Biochemist: The target is a head-tail adaptor protein from Actinomycetes, possibly just one domain of it: MMFYGESVVVRTAGTVTDPYSGQAVPSWDATPIERTVDNVLVADGGSTEPQQDARNSVDSDFDLIFQAGSVPPSAQDRVVVRGLVCEVAGRPFLWRWPGSGDDAGTVVKVKIREG

The starting binder is a nanobody: QVQLVESGGGPVEAGGSLRLSCAASGRTSSIKIMAWFRQAPGKEREFLSVLLWKFGVSSIADSVKGRFTMSRDPAKITVYLQMNGLKPEDTAVYYCAASLGYIRASEFNDRSKFDWGQGTQVTVSS

A model of the two together, with the target as the first chain:
Amino acid sequence: MMFYGESVVVRTAGTVTDPYSGQAVPSWDATPIERTVDNVLVADGGSTEPQQDARNSVDSDFDLIFQAGSVPPSAQDRVVVRGLVCEVAGRPFLWRWPGSGDDAGTVVKVKIREG
Amino acid sequence: QVQLVESGGGPVEAGGSLRLSCAASGRTSSIKIMAWFRQAPGKEREFLSVLLWKFGVSSIADSVKGRFTMSRDPAKITVYLQMNGLKPEDTAVYYCAASLGYIRASEFNDRSKFDWGQGTQVTVSS
Repeated sequence: MMFYGESVVVRTAGTVTDPYSGQAVPSWDATPIERTVDNVLVADGGSTEPQQDARNSVDSDFDLIFQAGSVPPSAQDRVVVRGLVCEVAGRPFLWRWPGSGDDAGTVVKVKIREG
Repeated sequence: QVQLVESGGGPVEAGGSLRLSCAASGRTSSIKIMAWFRQAPGKEREFLSVLLWKFGVSSIADSVKGRFTMSRDPAKITVYLQMNGLKPEDTAVYYCAASLGYIRASEFNDRSKFDWGQGTQVTVSS
């Protein structure tokens, strides 16, 4: 089941050649690789209030769901949400709809990178 | 902890409709998920529907798809289960559940991941 959401841009660090090893290494000084992901569910992030359930103890400015069939960011990627450059906070995780068991997508928590 | 109070159950004739309500109180600002389950006598508790609170989207179990729908009223911190085309097989205690965290796929059948209401009886006569 797919829901109406918003478009976000996932940024992956570009690469530079390490002059010592000759290996390509990630660098945010290089031009990032950008991809637009449509139909991302976006909500305001969670607070730091004490919780019985430690799964959501990570603070975030936005909570995102990358719906099934889309490629979520990795933990090292940045995500542009509503024009704001954000970093992934904590670990993205998969969840499923309990009725069908269908892949519901990946929960990604993000924090705005620059104040 | 979240306290949940279900209402709207009762007797109904086959083919009829009921709307169940579940009002949440307590630490409601952190609710991530609300869900409906039911349990018929002598049977295991059956998942019916889930709603992602902050996003307002829901999913319905295949067994009741097309007959039941889930919705919310965010001002009242309340979820609803609209049940149409009721059958005697729908007779059960209906439970509301809430979680303060997103639940991993491996944990969805773990009842300890939810706070539970007291349940409301639905009895469908033929």

How does it sit on the target?

Structural biologist: All the structures here are computer models, and every effect on binding is predicted from them rather than measured. Numbering runs sequentially along each chain, not by an antibody scheme.

The binder's framework Phe47 and CDR2 residues Val50, Leu52 and Ser59 cover the target's stretch from Trp95 to Gly99. Also in CDR2, Phe55 lies across the target's strands and Val57 meets its Phe3. CDR3 rests against the target's Arg55, Phe93, Trp95, Arg96, Pro98 and Val107.

Biochemist: Is mutating the binder's leucine 52 to isoleucine, in CDR2, favourable or unfavourable for binding?

Structural biologist: Strongly unfavourable, by prediction. Leu52 nestles against the target's Trp95 and Trp97, whereas the isoleucine candidate has no reliable pose. Isoleucine is just as large and hydrophobic but branches nearer the backbone, so shape probably matters here.

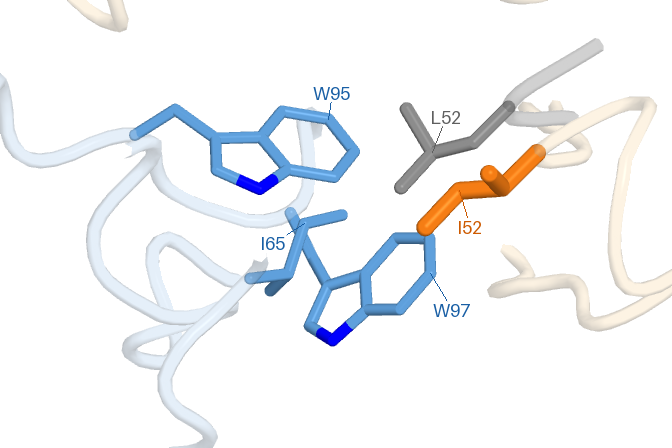
Leucine 52 to isoleucine near the target's Ile65, Trp95 and Trp97, with the old side chain gray, the new one orange and target residues blue. The close-ups each come from a single predicted structure, whose polar contacts are dashed; the text follows the consensus of the predictions, so the two can differ.

Biochemist: Would tyrosine 102 to leucine, in CDR3, strengthen the binder's grip?

Structural biologist: No, the predicted grip weakens. Tyr102 lies against the target's Phe93 and Val107, and with leucine the binder cannot be placed with confidence. A shorter side chain may not replace that broad aromatic surface.

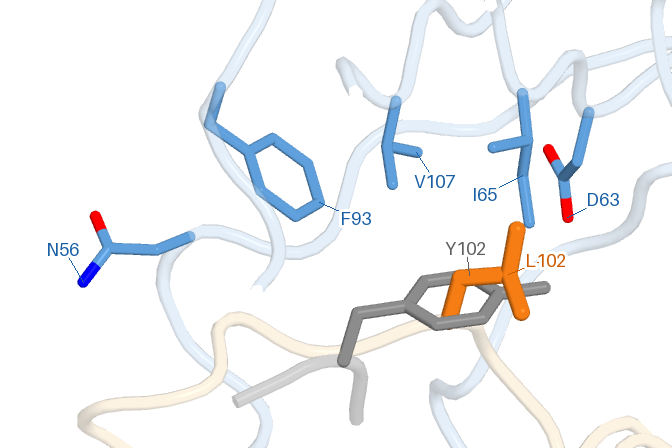
Tyrosine 102 to leucine, with the target's Asp63, Phe93 and Val107.

Biochemist: Is the phenylalanine 55 to glycine candidate a stronger binder?

Structural biologist: No, it is predicted to be weaker. This CDR2 ring covers the target's Leu41, Val42, Ala43, Asp63 and Ile65. Glycine gives no dependable pose, presumably because it leaves that largely hydrophobic patch bare.

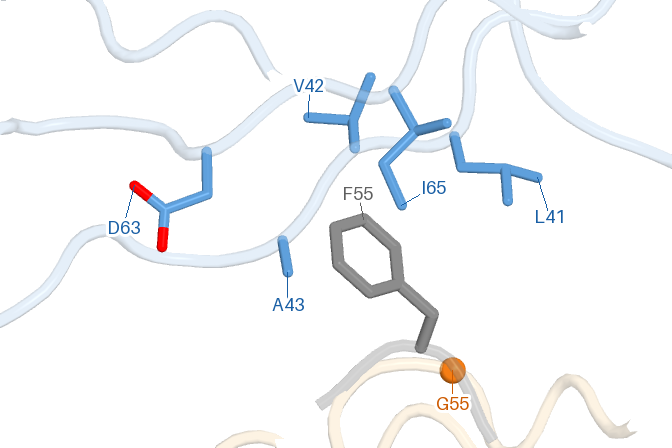
Phenylalanine 55 to glycine, laid onto the parent's pose, with the target's Leu41, Ala43 and Ile65.

Biochemist: Does alanine 105 to methionine, in CDR3, count as favourable or unfavourable?

Structural biologist: Neither; it looks neutral in the prediction. Both side chains lean on the target's Arg96, and methionine's extra length finds no new partner. The parent sequence, meaning the best so far, keeps alanine.

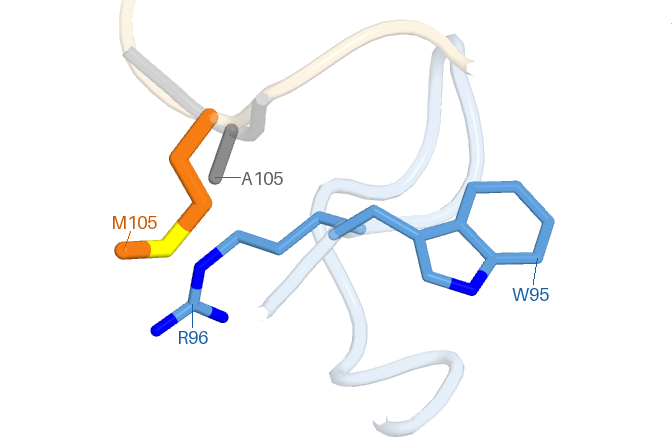
Alanine 105 to methionine beside the target's Trp95 and Arg96.

Biochemist: Would leucine 52 to tryptophan tighten the hold?

Structural biologist: No, the modelled hold is far weaker. Leucine's fit against the target's Trp95 and Trp97 gives way to an uncertain pose. An indole is probably too bulky for that space.

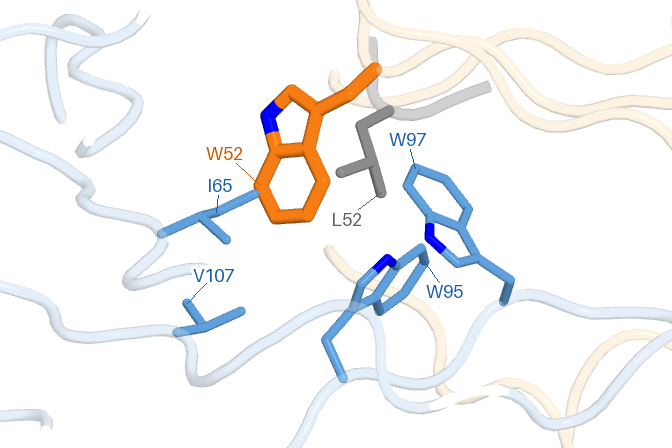
Leucine 52 to tryptophan among the target's Ile65, Trp95, Trp97 and Val107.

Biochemist: Does the candidate with phenylalanine 55 to tyrosine bind more strongly?

Structural biologist: No, it is expected to bind much more weakly. Only a hydroxyl is added, yet no convincing pose remains. The patch around the target's Leu41 and Ile65 may lack room for it, or bury it without a hydrogen-bond partner.

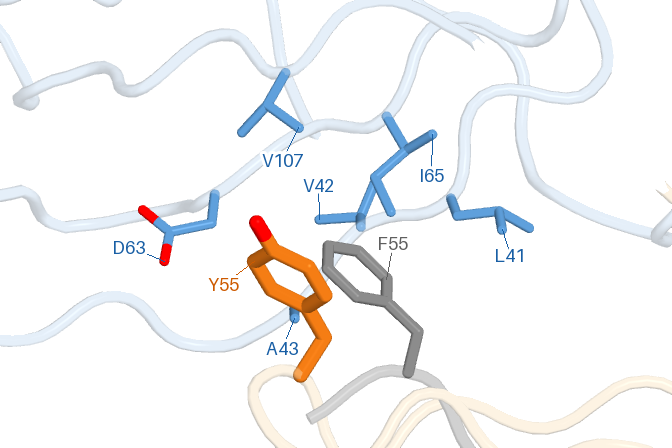
Phenylalanine 55 to tyrosine, with the target's Leu41, Ala43, Asp63 and Ile65.

Biochemist: Is phenylalanine 55 to serine favourable or unfavourable?

Structural biologist: The prediction is strongly unfavourable, again without a trustworthy pose. Small, polar serine would leave the target's Leu41 and Ile65 uncovered. Together with glycine and tyrosine, it suggests this site wants a sizeable, wholly nonpolar side chain. The starting design is still the parent sequence.

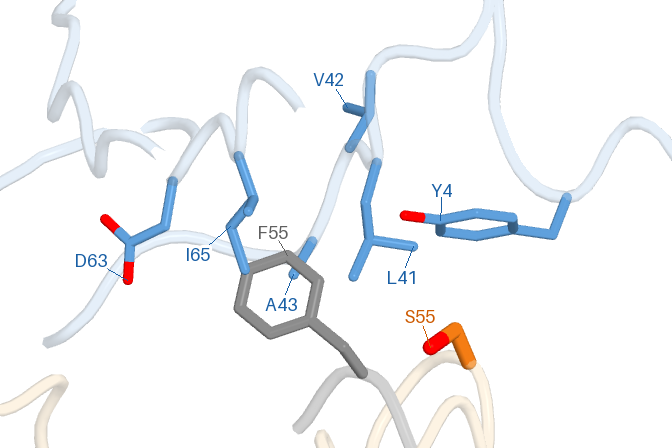
Phenylalanine 55 to serine, with the target's Leu41, Val42, Ala43 and Ile65.

Biochemist: Would isoleucine 103 to valine, in CDR3, strengthen the grip?

Structural biologist: Yes, it strengthens predicted binding. Either residue only grazes the target's Trp95, so the local contact doesn't explain the gain. Elsewhere, the binder's Lys32 acquires a salt bridge to the target's Asp63, perhaps because the loops settle differently. This candidate becomes the parent sequence.

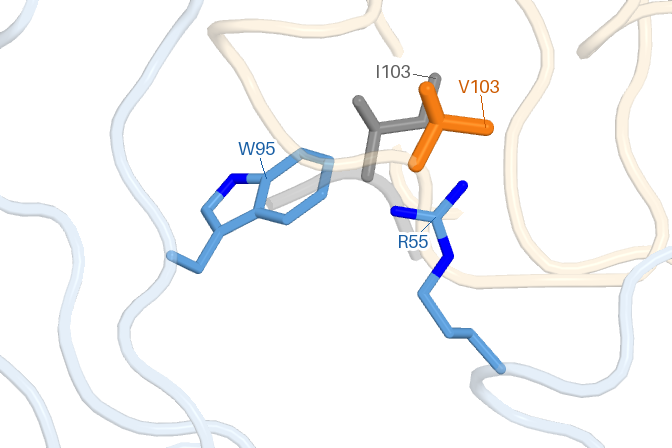
Isoleucine 103 to valine near the target's Arg55 and Trp95.

Biochemist: With Val103 in place, does tyrosine 102 to leucine make a stronger binder?

Structural biologist: No, a far weaker one in the prediction. In this parent, Tyr102 touches the target's Asp63, Phe93, Val107 and Lys109, hydrogen-bonds to Asp63, and makes a backbone hydrogen bond to Asn56. Leucine again leaves the pose unresolved. It has neither ring nor hydroxyl, and either loss could matter.

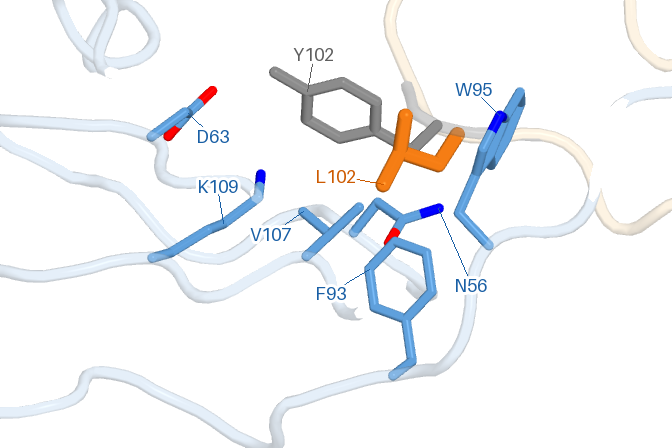
Tyrosine 102 to leucine, laid onto the parent's pose, with the target's Asn56, Asp63, Phe93 and Val107.

Biochemist: Is arginine 27 to histidine, in CDR1, good or bad for binding?

Structural biologist: Neither; computed binding hardly moves. Arg27 forms a salt bridge with the target's Glu49, which histidine merely brushes, and the binder's Tyr102 also stops packing against the target's Asp63. That salt bridge seems to be worth little, as is common for exposed ion pairs. Arg27 stays.

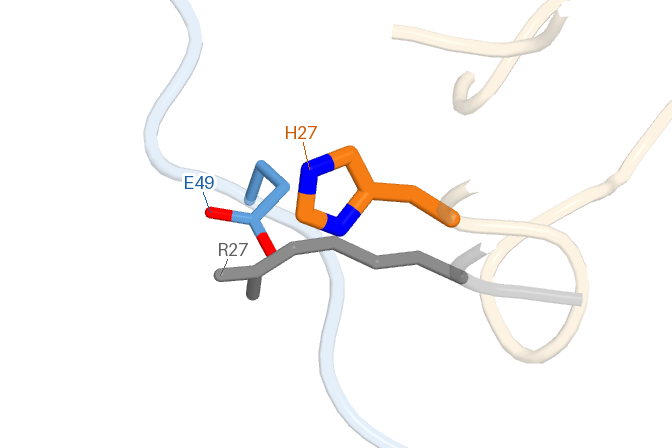
Arginine 27 to histidine beside the target's Glu49.

Biochemist: Would arginine 104 to aspartate, in CDR3, give a firmer grip?

Structural biologist: Yes, the predicted grip is firmer. Arg104 sits close to the target's Arg55, positive against positive. Aspartate instead rests on the target's Arg96, forming a salt bridge with it and a hydrogen bond to its backbone. The binder's Ala105 gains a backbone-to-backbone hydrogen bond with Arg96 too, though its Phe108 loses contact with the target's Trp95. Relieved repulsion and closer backbone pairing may both contribute. Asp104 joins Val103 in the parent sequence.

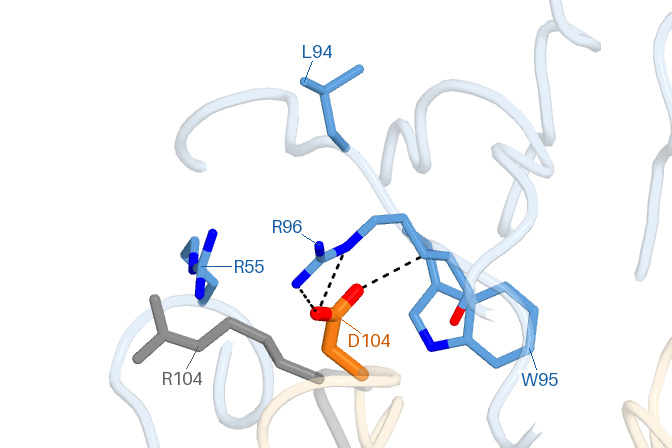
Arginine 104 to aspartate, with the target's Arg55, Trp95 and Arg96.

Biochemist: Is the candidate with lysine 54 to glycine, in CDR2, a stronger binder?

Structural biologist: Yes, it is predicted to be stronger. Lys54 hydrogen-bonds to the backbone of the target's Gly45, while glycine only skims Ala43. In CDR3, however, Tyr102 gains a backbone hydrogen bond to the target's Trp95, and Asp104 now packs against that tryptophan. Asp104 gives up its bond to the target's Arg96 backbone, and the binder's Arg27 no longer packs against the target's Glu49. Glycine's small size and flexibility may let the binder seat better. The parent sequence takes on Gly54.

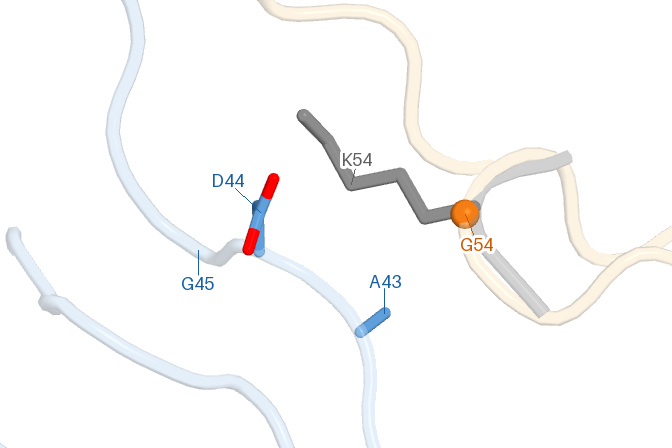
Lysine 54 to glycine near the target's Ala43, Asp44 and Gly45.

Biochemist: On that parent, is aspartate 104 to lysine favourable or unfavourable?

Structural biologist: Neither; the prediction is about level. Lysine trades aspartate's contact with the target's Trp95 and salt bridge with Arg96 for packing against Arg55. The binder's Tyr102 and Ala105 lose their backbone bonds to Trp95 and Arg96, but its Ser30 gains a hydrogen bond to the target's Ser47, and Ala105 reaches the target's Pro98. These shifts may cancel, and charge alone seems not to explain aspartate's earlier gain. Asp104 stays.

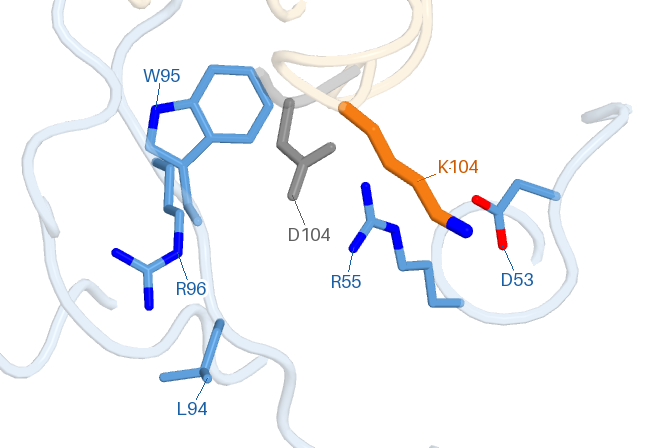
Aspartate 104 to lysine, with the target's Arg55, Trp95 and Arg96.

Biochemist: Would serine 106 to valine, in CDR3, strengthen the hold?

Structural biologist: No, modelled binding stays roughly where it was. Serine and valine both have only glancing contact with the target's Arg96, so there seems little for a greasier side chain to bury. Ser106 remains.

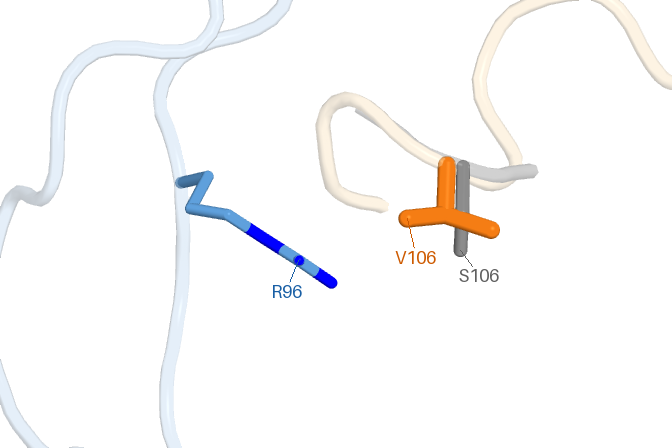
Serine 106 to valine near the target's Arg96.

Biochemist: Does serine 29 to asparagine, in CDR1, yield a stronger binder?

Structural biologist: No, it is expected to bind about as well. Neither residue keeps a consistent contact with the target, so exchanging these polar side chains probably goes unnoticed. The parent sequence is unchanged.

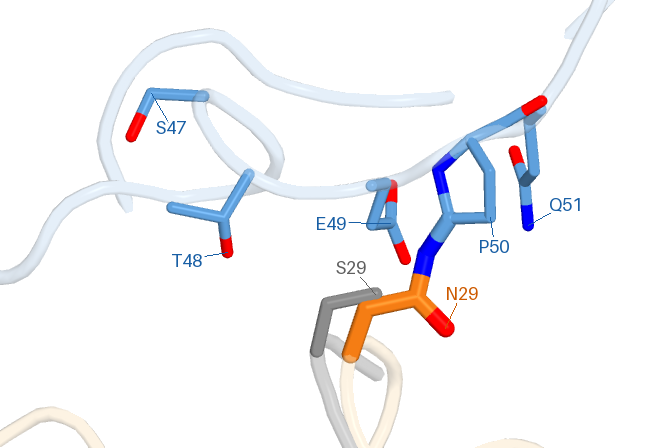
Serine 29 to asparagine, with the target's stretch from Ser47 to Gln51.

Biochemist: Does aspartate 104 to threonine help or hurt binding?

Structural biologist: Neither, according to the prediction. Threonine keeps the packing on the target's Trp95 and replaces the Arg96 salt bridge with a hydrogen bond to that residue's backbone. The binder's Glu107 pairs with the target's Arg55, while its Tyr102 loses the backbone bond to Trp95. Position 104 apparently has several comparable ways to engage, and the parent keeps aspartate.

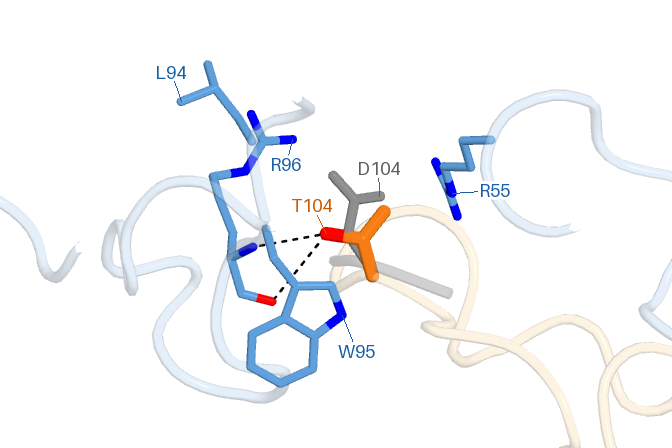
Aspartate 104 to threonine, with the target's Arg55, Trp95 and Arg96.

Biochemist: Would leucine 52 to phenylalanine improve the grip?

Structural biologist: No, the predicted grip is much weaker. Phenylalanine still lies against the target's Trp95 and Trp97. The binder's Tyr102 loses its backbone bond to Trp95 and its Glu107 gains a salt bridge to the target's Arg55, but the same exchange is harmless with Thr104, so the contacts don't explain the drop. Given isoleucine and tryptophan too, I infer a space closely matched to leucine's shape.

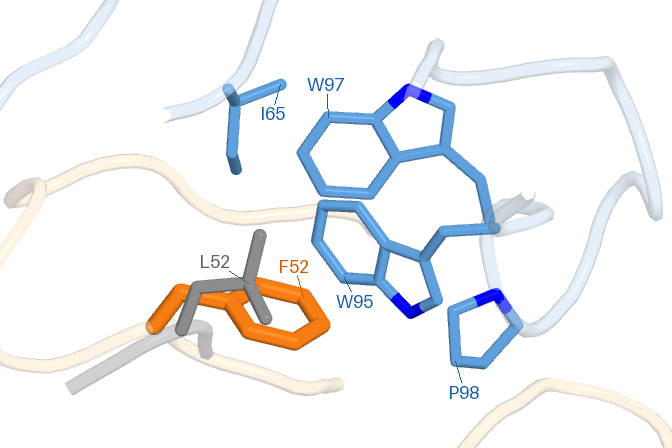
Leucine 52 to phenylalanine among the target's Ile65, Trp95, Trp97 and Pro98.

Biochemist: Which design comes out best overall?

Structural biologist: The one carrying isoleucine 103 to valine, arginine 104 to aspartate and lysine 54 to glycine. Its interface is modelled with confidence, and its predicted binding is far better than the starting design's.

Its sequence is: QVQLVESGGGPVEAGGSLRLSCAASGRTSSIKIMAWFRQAPGKEREFLSVLLWGFGVSSIADSVKGRFTMSRDPAKITVYLQMNGLKPEDTAVYYCAASLGYVDASEFNDRSKFDWGQGTQVTVSS

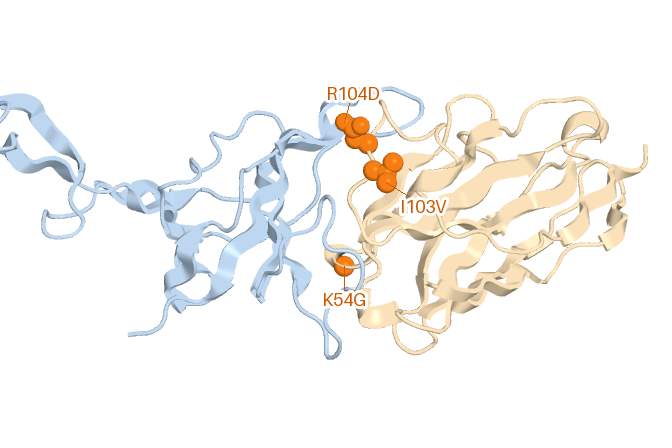
The final complex, with the target pale blue, the binder pale orange and the side chains that differ from the start as orange spheres.

Biochemist: So what does this target want from a binder?

Structural biologist: The predictions favour keeping a closely fitted hydrophobic core. That means leucine at binder position 52 against the target's Trp95 and Trp97, phenylalanine at 55 on the patch around the target's Leu41 and Ile65, and tyrosine at 102, covering the target's Phe93 and Val107 and hydrogen-bonding to its Asp63. The binder's Ile33, Phe47, Val50, Val57, Ser59 and Phe108 extend the packing along the target's Trp95 to Gly99, though no candidate varies them.

Around that core, the models favour glycine at 54, valine over isoleucine at 103, and aspartate over arginine at 104, where lysine and threonine do about as well as aspartate. In the best design, the CDR3 backbone hydrogen-bonds to the target's Trp95 and Arg96, and the binder's Lys32 pairs with the target's Asp63. Binder positions 27, 29, 105 and 106 each tolerate the one mutation tried.

The predictions argue against different branching or aromatic bulk at 52, shrinking the side chain or adding a hydroxyl at 55, and trading tyrosine for leucine at 102. At these positions, even a conservative-looking mutation can carry a large predicted cost.